# Editing a nanobody against retinol binding protein 1a

The target was retinol binding protein 1a: MSPVDMNGYWKMTSNENFDEYMEALDVNVVIRKIASYLILDKEIVQNGDHLYIKTLTTFRNYDMEFDVGKEFEEDLVGVDDRKCMTTVNWEEDKLVCVQKGEKEGRGWTQWVKGDELHVEMRVCGVVCKQVFKRQVFD

The starting binder was a 117-residue nanobody (VHH): EVQLVESGGGLVQPGRSLTLSCAASGSTIAFYVMGWYRQAPGKQRELVAAIGATVTYIADSVKGRFTISRDNAKNSIYLQMNSLRPEDTALYYCARFGVRKDEPNYWGQGTQVTVSS

Computed backbone of the complex, before any changes:
């Protein structure tokens, strides 16, 4: 059983250092300009250690599907158009992702705190911090 | 091979409207940022508008007058140009952006827009 339930629809409430994160990924200035208008929502479907994470942007959608502990080839089309050998593992109550490829130190950590989803994305010593709030549909 | 073909340019009077079209072939545009650039004689090529999945960017010089749209089913983008001014006279290029290059990966040949009495 996974230690944390991340299921739901999550609406972004803060996005720190995202421009610098994209710059470290060599994302061009036009894309970064459009990113100033981004609203990033996440939809997470979690069934045990099988996860589907859809990042819903007003710019470009990115979908990720994986099994915890199993390395896979991640095609980062829609982010920086790189491919990585990616592994996601639980470290206590946090999902920790390592994205092995051209860029050093690339990965992210994701955890839940109350009704908030926290994501810390890392690349080349740059850290982007994002917070999302779980949406309740009554 | 990716090709971008612009159409809809022409000579128009100030205050009139034009719609530019760009049809892509050889690859879908669905997952790419697309844009319109223009280049007036003696000036640098400048970004006029860009469109991602749903978000658009419009340059300040044409904000409120130009809009960009896409139709992924037709593999096309459009530039609606309203309230045209003589300073909008330029060769207009459709472009498809790569993520990591400072300039687009693919360009059309351009369509001329001339705004004059």
């Amino acid at each position: 059983m996974s230690p944390v339930d991340m299921n739901g629809y999550w609406k972004m409430t803060s996005n720190e250092n995202f421009d610098e994160y994209m710059e470290a990924l060599d994302v061009n200035v036009v894309i970064r300009k459009i990113a100033s208008y981004l609203i990033l929502d996440k939809e997470i479907v979690q069934n045990g250690d099988h996860l589907y994470i859809k990042t819903l942007t007003t710019f470009r959608n990115y979908d990720m599907e994986f099994d915890v502990g199993k390395e896979f080839e991640e095609d980062l089309v829609g982010v920086d158009d790189r491919k990585c050998m990616t592994t996601v593992n639980w470290e206590e109550d946090k999902l920790v992702c390592v994205q092995k490829g051209e860029k050093e130190g690339r990965g992210w950590t994701q955890w839940v705190k109350g009704d908030e989803l926290h994501v810390e994305m890392r690349v080349c010593g740059v850290v982007c911090k994002q917070v999302f709030k779980r949406q309740v549909f009554d | 091979e990716v090709q971008l073909v612009e159409s809809g340019g022409g000579l128009v009077q100030p205050g009139r409207s034009l719609t530019l079209s760009c049809a892509a072939s050889g690859s879908t545009i669905a997952f790419y940022v697309m844009g319109w650039y223009r280049q007036a004689p003696g000036k640098q090529r400048e970004l006029v508008a860009a469109i991602g999945a749903t978000v658009t960017y419009i340059a300040d010089s044409v904000k409120g007058r130009f809009t960009i749209s896409r139709d992924n089913a037709k593999n096309s983008i459009y530039l609606q140009m309203n309230s045209l001014r003589p300073e909008d006279t330029a060769l207009y290029y459709c472009a498809r952006f790569g993520v990591r290059k400072d300039e687009p990966n693919y360009w059309g040949q351009g369509t001329q827009v001339t705004v004059s009495s």

Numbering runs sequentially along each chain and follows no antibody scheme. Every structure and outcome here was computed, not measured in a laboratory.

The site combined a helix with neighboring loops. The target's helical V30, I31, I34 and Y37, together with its loop residues T58 and F59, formed a largely hydrophobic surface, covered by the binder's V33, L47, A53, V55 and F97. Alongside it, the binder's CDR3 loop met a more polar region around target D26, N28, D80, D81 and R82.

## V99I

The first candidate, V99I, gave a predicted gain in binding over the starting design. In CDR3, valine had rested against target V27, D80 and D81. Isoleucine kept both aspartate contacts and the backbone-to-backbone hydrogen bond with target N28, but the V27 contact disappeared, as did other bonds to N28 from binder positions 98 and 99. The extra carbon may have filled the space better, although the contacts alone did not explain the gain. This candidate became the incumbent, the design on which further edits were made.

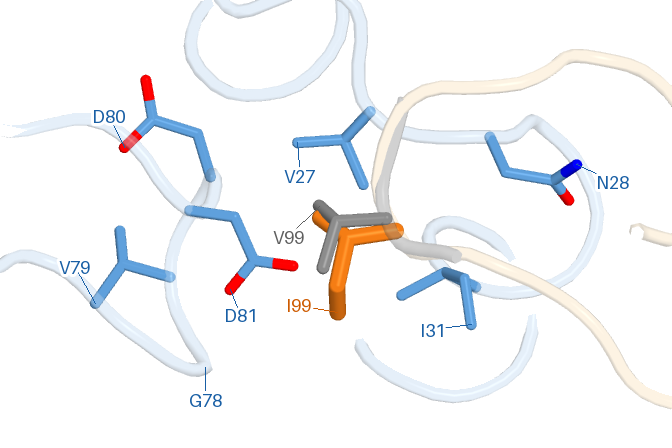
V99I near target V27, N28, D80 and D81, with the old side chain gray, the new one orange and target residues blue. The close-ups each come from a single predicted structure, whose polar contacts are dashed; a bond that most other predictions lack is treated as absent in the text.

## R100K

Versus the incumbent, R100K was predicted to be the weaker binder. The CDR3 arginine had lain against target D26, D80 and R82 and hydrogen-bonded to the D80 backbone. Lysine retained only the D26 contact while remaining near the positive charge of R82. It probably paid the same electrostatic penalty without the reach and hydrogen bonding of arginine's guanidinium group.

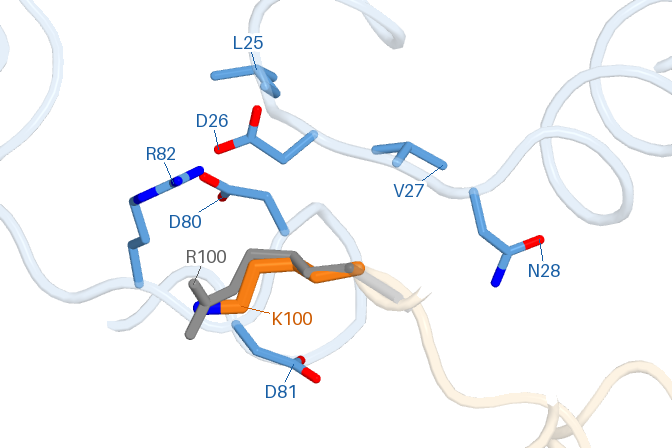
R100K beside target D26, D80 and R82.

## V55L/T56Y

The CDR2 pair V55L/T56Y seemed neutral for modelled binding. Leucine kept valine's contacts with target I34 and Y37 and added L38, whereas tyrosine lost threonine's glancing contact with target I34. The effects may have been small or may have cancelled. Neither edit was kept.

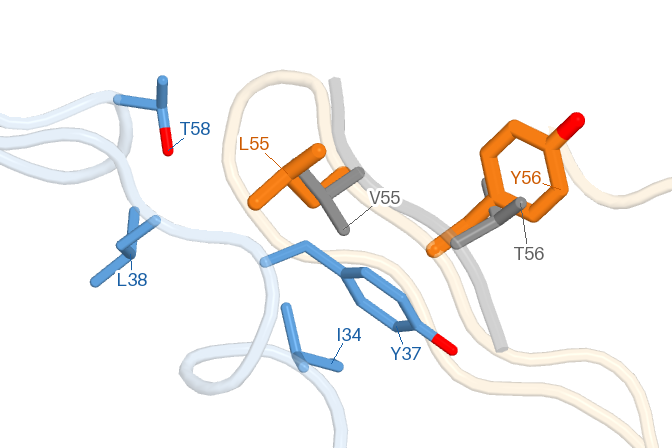
V55L/T56Y with target I34, Y37, L38 and T58.

## I99Y

With I99Y, predicted affinity fell sharply. The candidate could not be placed reliably on the target, so its contacts were unknown. Isoleucine had fitted against target D80 and D81 while its backbone bonded to N28, an arrangement that plausibly left no room for a rigid aromatic ring.

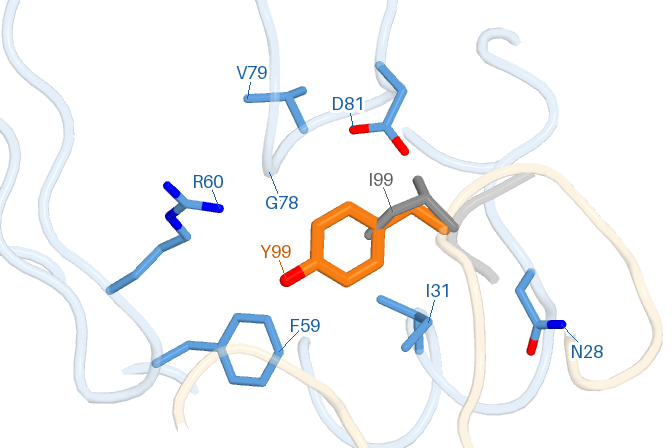
I99Y among target N28, F59, R60 and D81.

## T56A

Computed binding for T56A was on a par with the incumbent, which stayed in place. Alanine gave up the marginal contact with target I34, while binder V33 gained one there. Together with the earlier tyrosine, this suggested that position 56 contributed little.

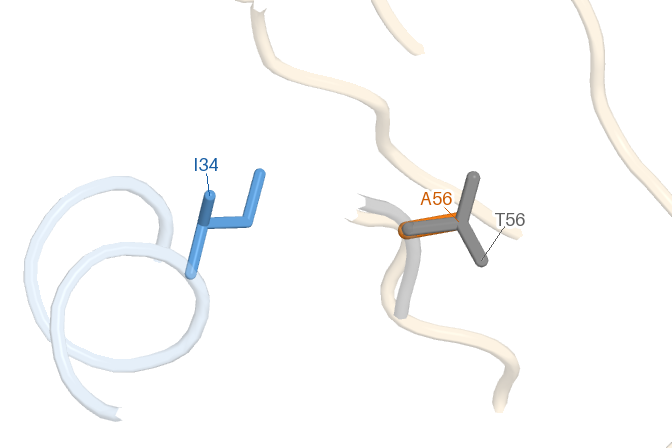
T56A beside target I34.

## T54D/I99L

The T54D/I99L candidate was expected to bind more weakly than the incumbent. In CDR2, position 54 only grazed target T58 with either side chain. Leucine preserved the backbone bond to target N28 and extended its packing from D80 and D81 to G78 and V79, but binder F31 lost target R60. Either leucine's different branching or the new negative charge could have been responsible.

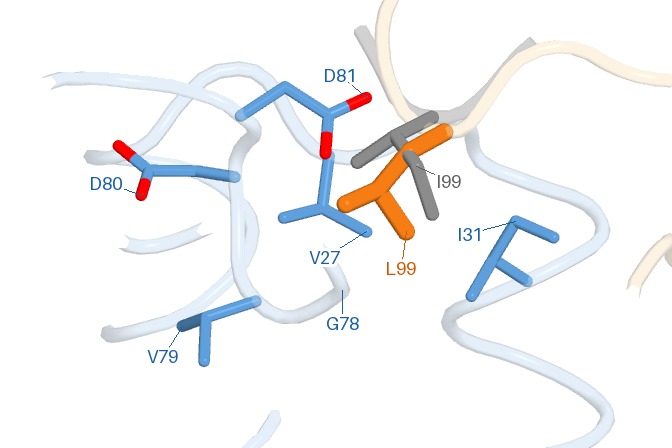
I99L with target G78, V79, D80 and D81.

## D102Y

D102Y appeared to hurt predicted binding severely. The CDR3 aspartate had only brushed target N28 and V29, yet the tyrosine candidate yielded no dependable binding geometry. Such light contacts did not explain the loss. Aspartate may have supported the loop's shape, or tyrosine may have been too bulky.

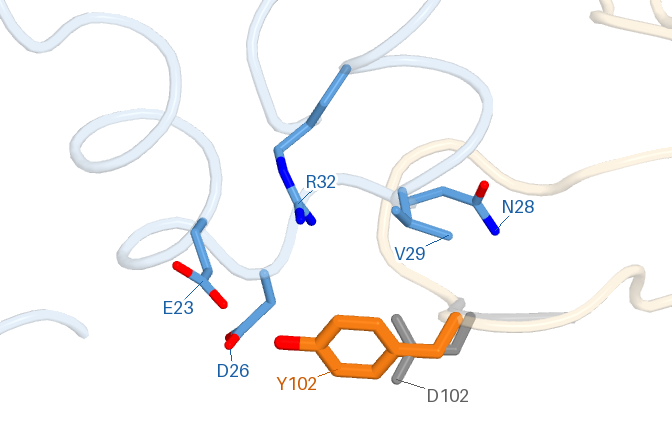
D102Y near target D26, N28, V29 and R32.

## F31I/Y32I

With F31I/Y32I in CDR1, computed affinity fell. Binder position 31 still touched target R60, but position 32 lost its faint contact with target F59. An aromatic ring can stack against arginine in a way that isoleucine cannot, which offered one explanation, although neither edit was tested alone.

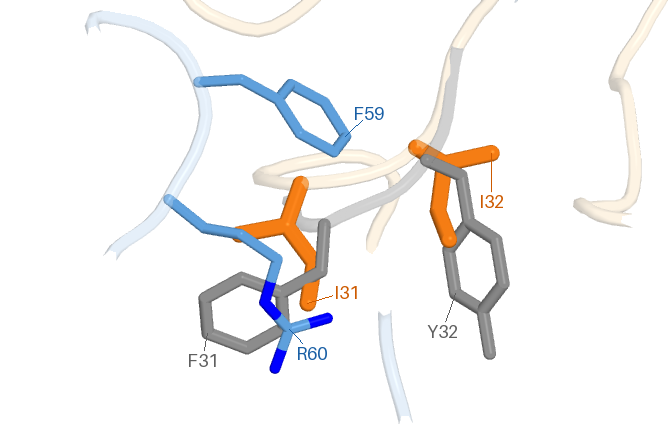
F31I/Y32I with target F59 and R60.

## F97I

For F97I, the result was a gain in predicted binding over the incumbent. This CDR3 phenylalanine had contacted only target V30, whereas isoleucine reached N28, V30 and I31. Among nearby shifts, binder G98 regained its hydrogen bond to target N28 as K101 lost one, and binder R100 added a bond to the target's D81 backbone. The compact, branched side chain probably let the loop settle against the helix. F97I was carried forward with V99I.

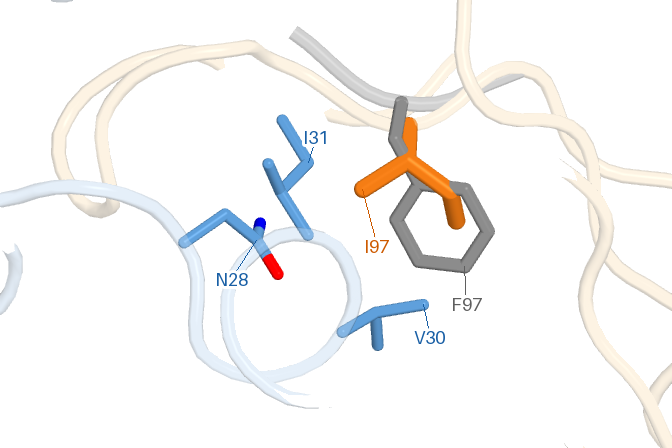
F97I against target N28, V30 and I31.

## V55I/Y57I

Versus the incumbent, V55I/Y57I was modelled as the stronger binder. In CDR2, I55 added target L38 to its contacts with I34 and Y37, and I57 kept target K33 while adding I34. Target I34 also exchanged binder A50 for V33 as a neighbor. Both isoleucines plausibly improved the nonpolar fit along the helix, but their contributions could not be separated. Both joined the incumbent.

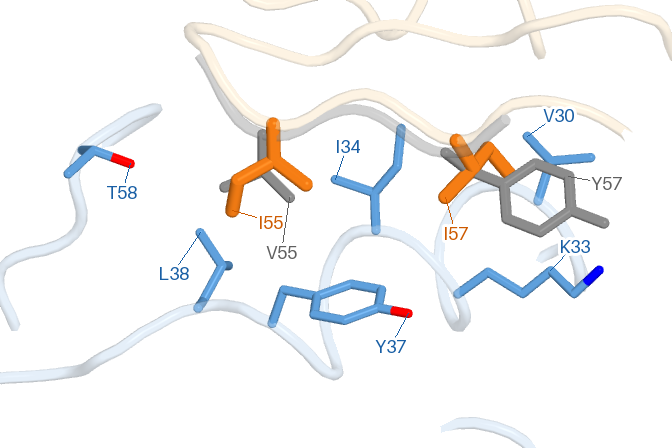
V55I/Y57I along target K33, I34, Y37 and L38.

## G52L

G52L looked neutral for predicted binding. The CDR2 glycine had scarcely reached target I34 and F59, and leucine packed against both. However, binder V33 lost target F59 and binder R100 lost target D26, so the new packing apparently came at the expense of the old. Glycine was retained.

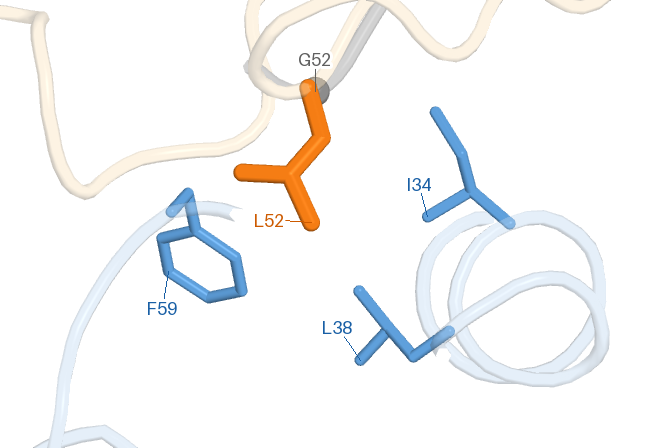
G52L near target I34, L38 and F59.

## A30E/G52L

With A30E/G52L, expected affinity stayed about where it was. Leucine made the same trade as before, and binder position 30, in CDR1, formed no lasting target contact as either alanine or glutamate. The added charge presumably faced solvent. The incumbent was unchanged.

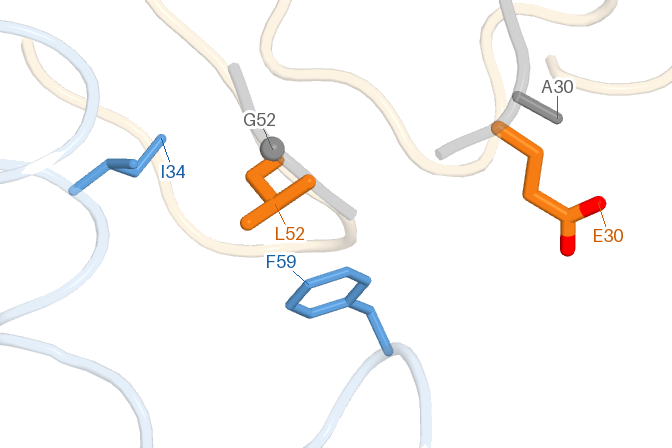
A30E/G52L with target I34 and F59.

## Y32H/G52L

Predicted binding for Y32H/G52L was level with the incumbent, and neither edit was adopted. Leucine again met target I34 and F59, while binder V33 lost F59 and binder I57 lost I34. Histidine gave up tyrosine's light touch on target F59. Since G52L alone had fared similarly, that touch probably mattered little.

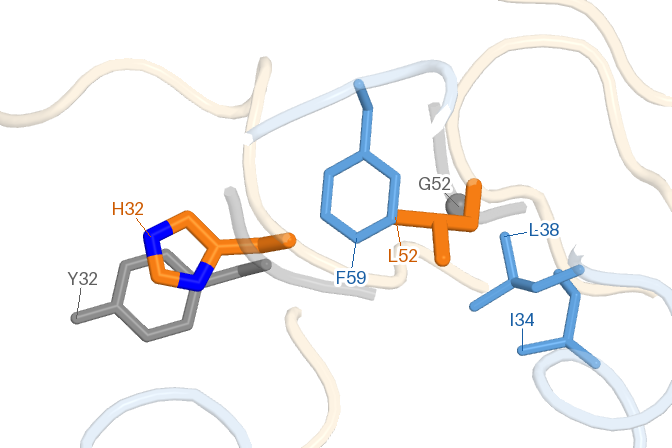
Y32H/G52L with target I34, L38 and F59.

## I97V

I97V was predicted to bind about as well as the incumbent. Valine lost target N28 but held V30 and I31, suggesting that a compact branched side chain on those hydrophobic residues was sufficient. Isoleucine stayed.

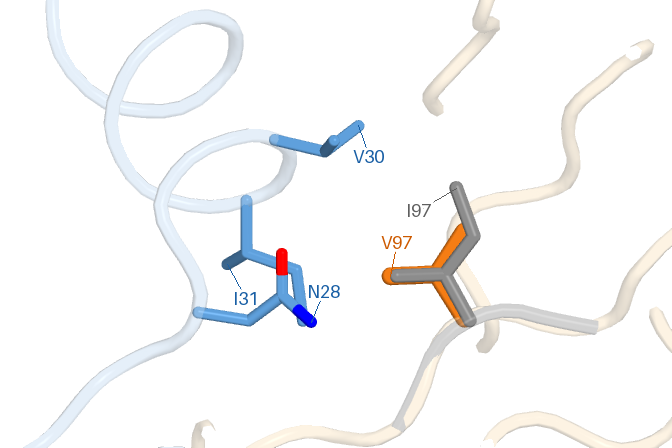
I97V against target N28, V30 and I31.

## V33W

V33W seemed to damage modelled binding badly. The CDR1 valine had nestled among target I31, I34 and F59. Tryptophan kept these and added T58, and binder K101 gained a salt bridge with target D26. However, binder L47, I55 and I57 lost target V30, Y37 and K33, respectively. The large ring probably wedged the binder away from the helix, and the edit was dropped.

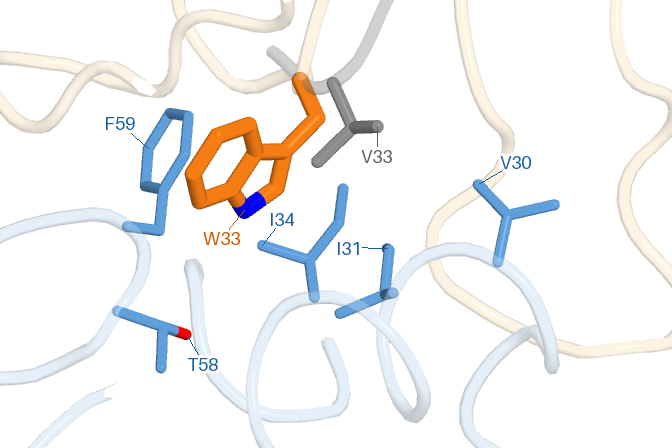
V33W among target I31, I34, T58 and F59.

## The resulting design

The best design overall carried V55I/Y57I/F97I/V99I: EVQLVESGGGLVQPGRSLTLSCAASGSTIAFYVMGWYRQAPGKQRELVAAIGATITIIADSVKGRFTISRDNAKNSIYLQMNSLRPEDTALYYCARIGIRKDEPNYWGQGTQVTVSS

It was predicted to bind far better than the starting nanobody, and its interface was modelled with confidence.

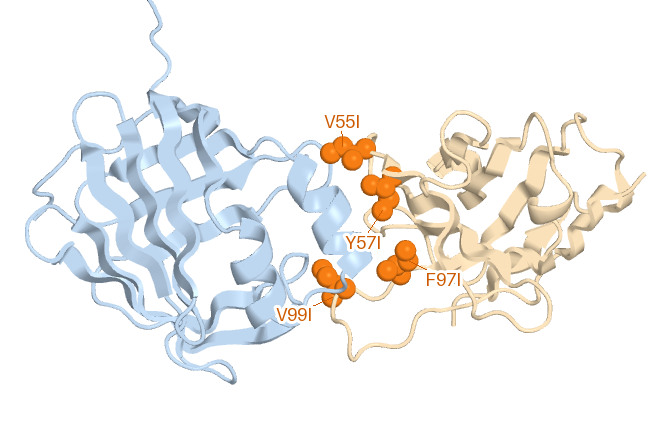
The whole final complex, with the target pale blue, the binder pale orange and the side chains of V55I/Y57I/F97I/V99I as orange spheres.

## What the target wanted from a binder

The predictions favored medium-sized aliphatic side chains along the target's helix: valine at binder position 33, isoleucines at 55 and 57 as a pair, and isoleucine or valine at 97, with framework L47 covering target V30. At the polar edge, they favored isoleucine at binder position 99, its backbone bonded to target N28, and arginine at 100, bonded to the backbone of target D80 and D81.

They disfavored large aromatics at binder positions 33, 99 and 102, lysine at 100, and the pairs F31I/Y32I and T54D/I99L. The changes tried at positions 30, 52 and 56 made little difference. Added bulk brought no predicted benefit when it displaced packing that was already in place.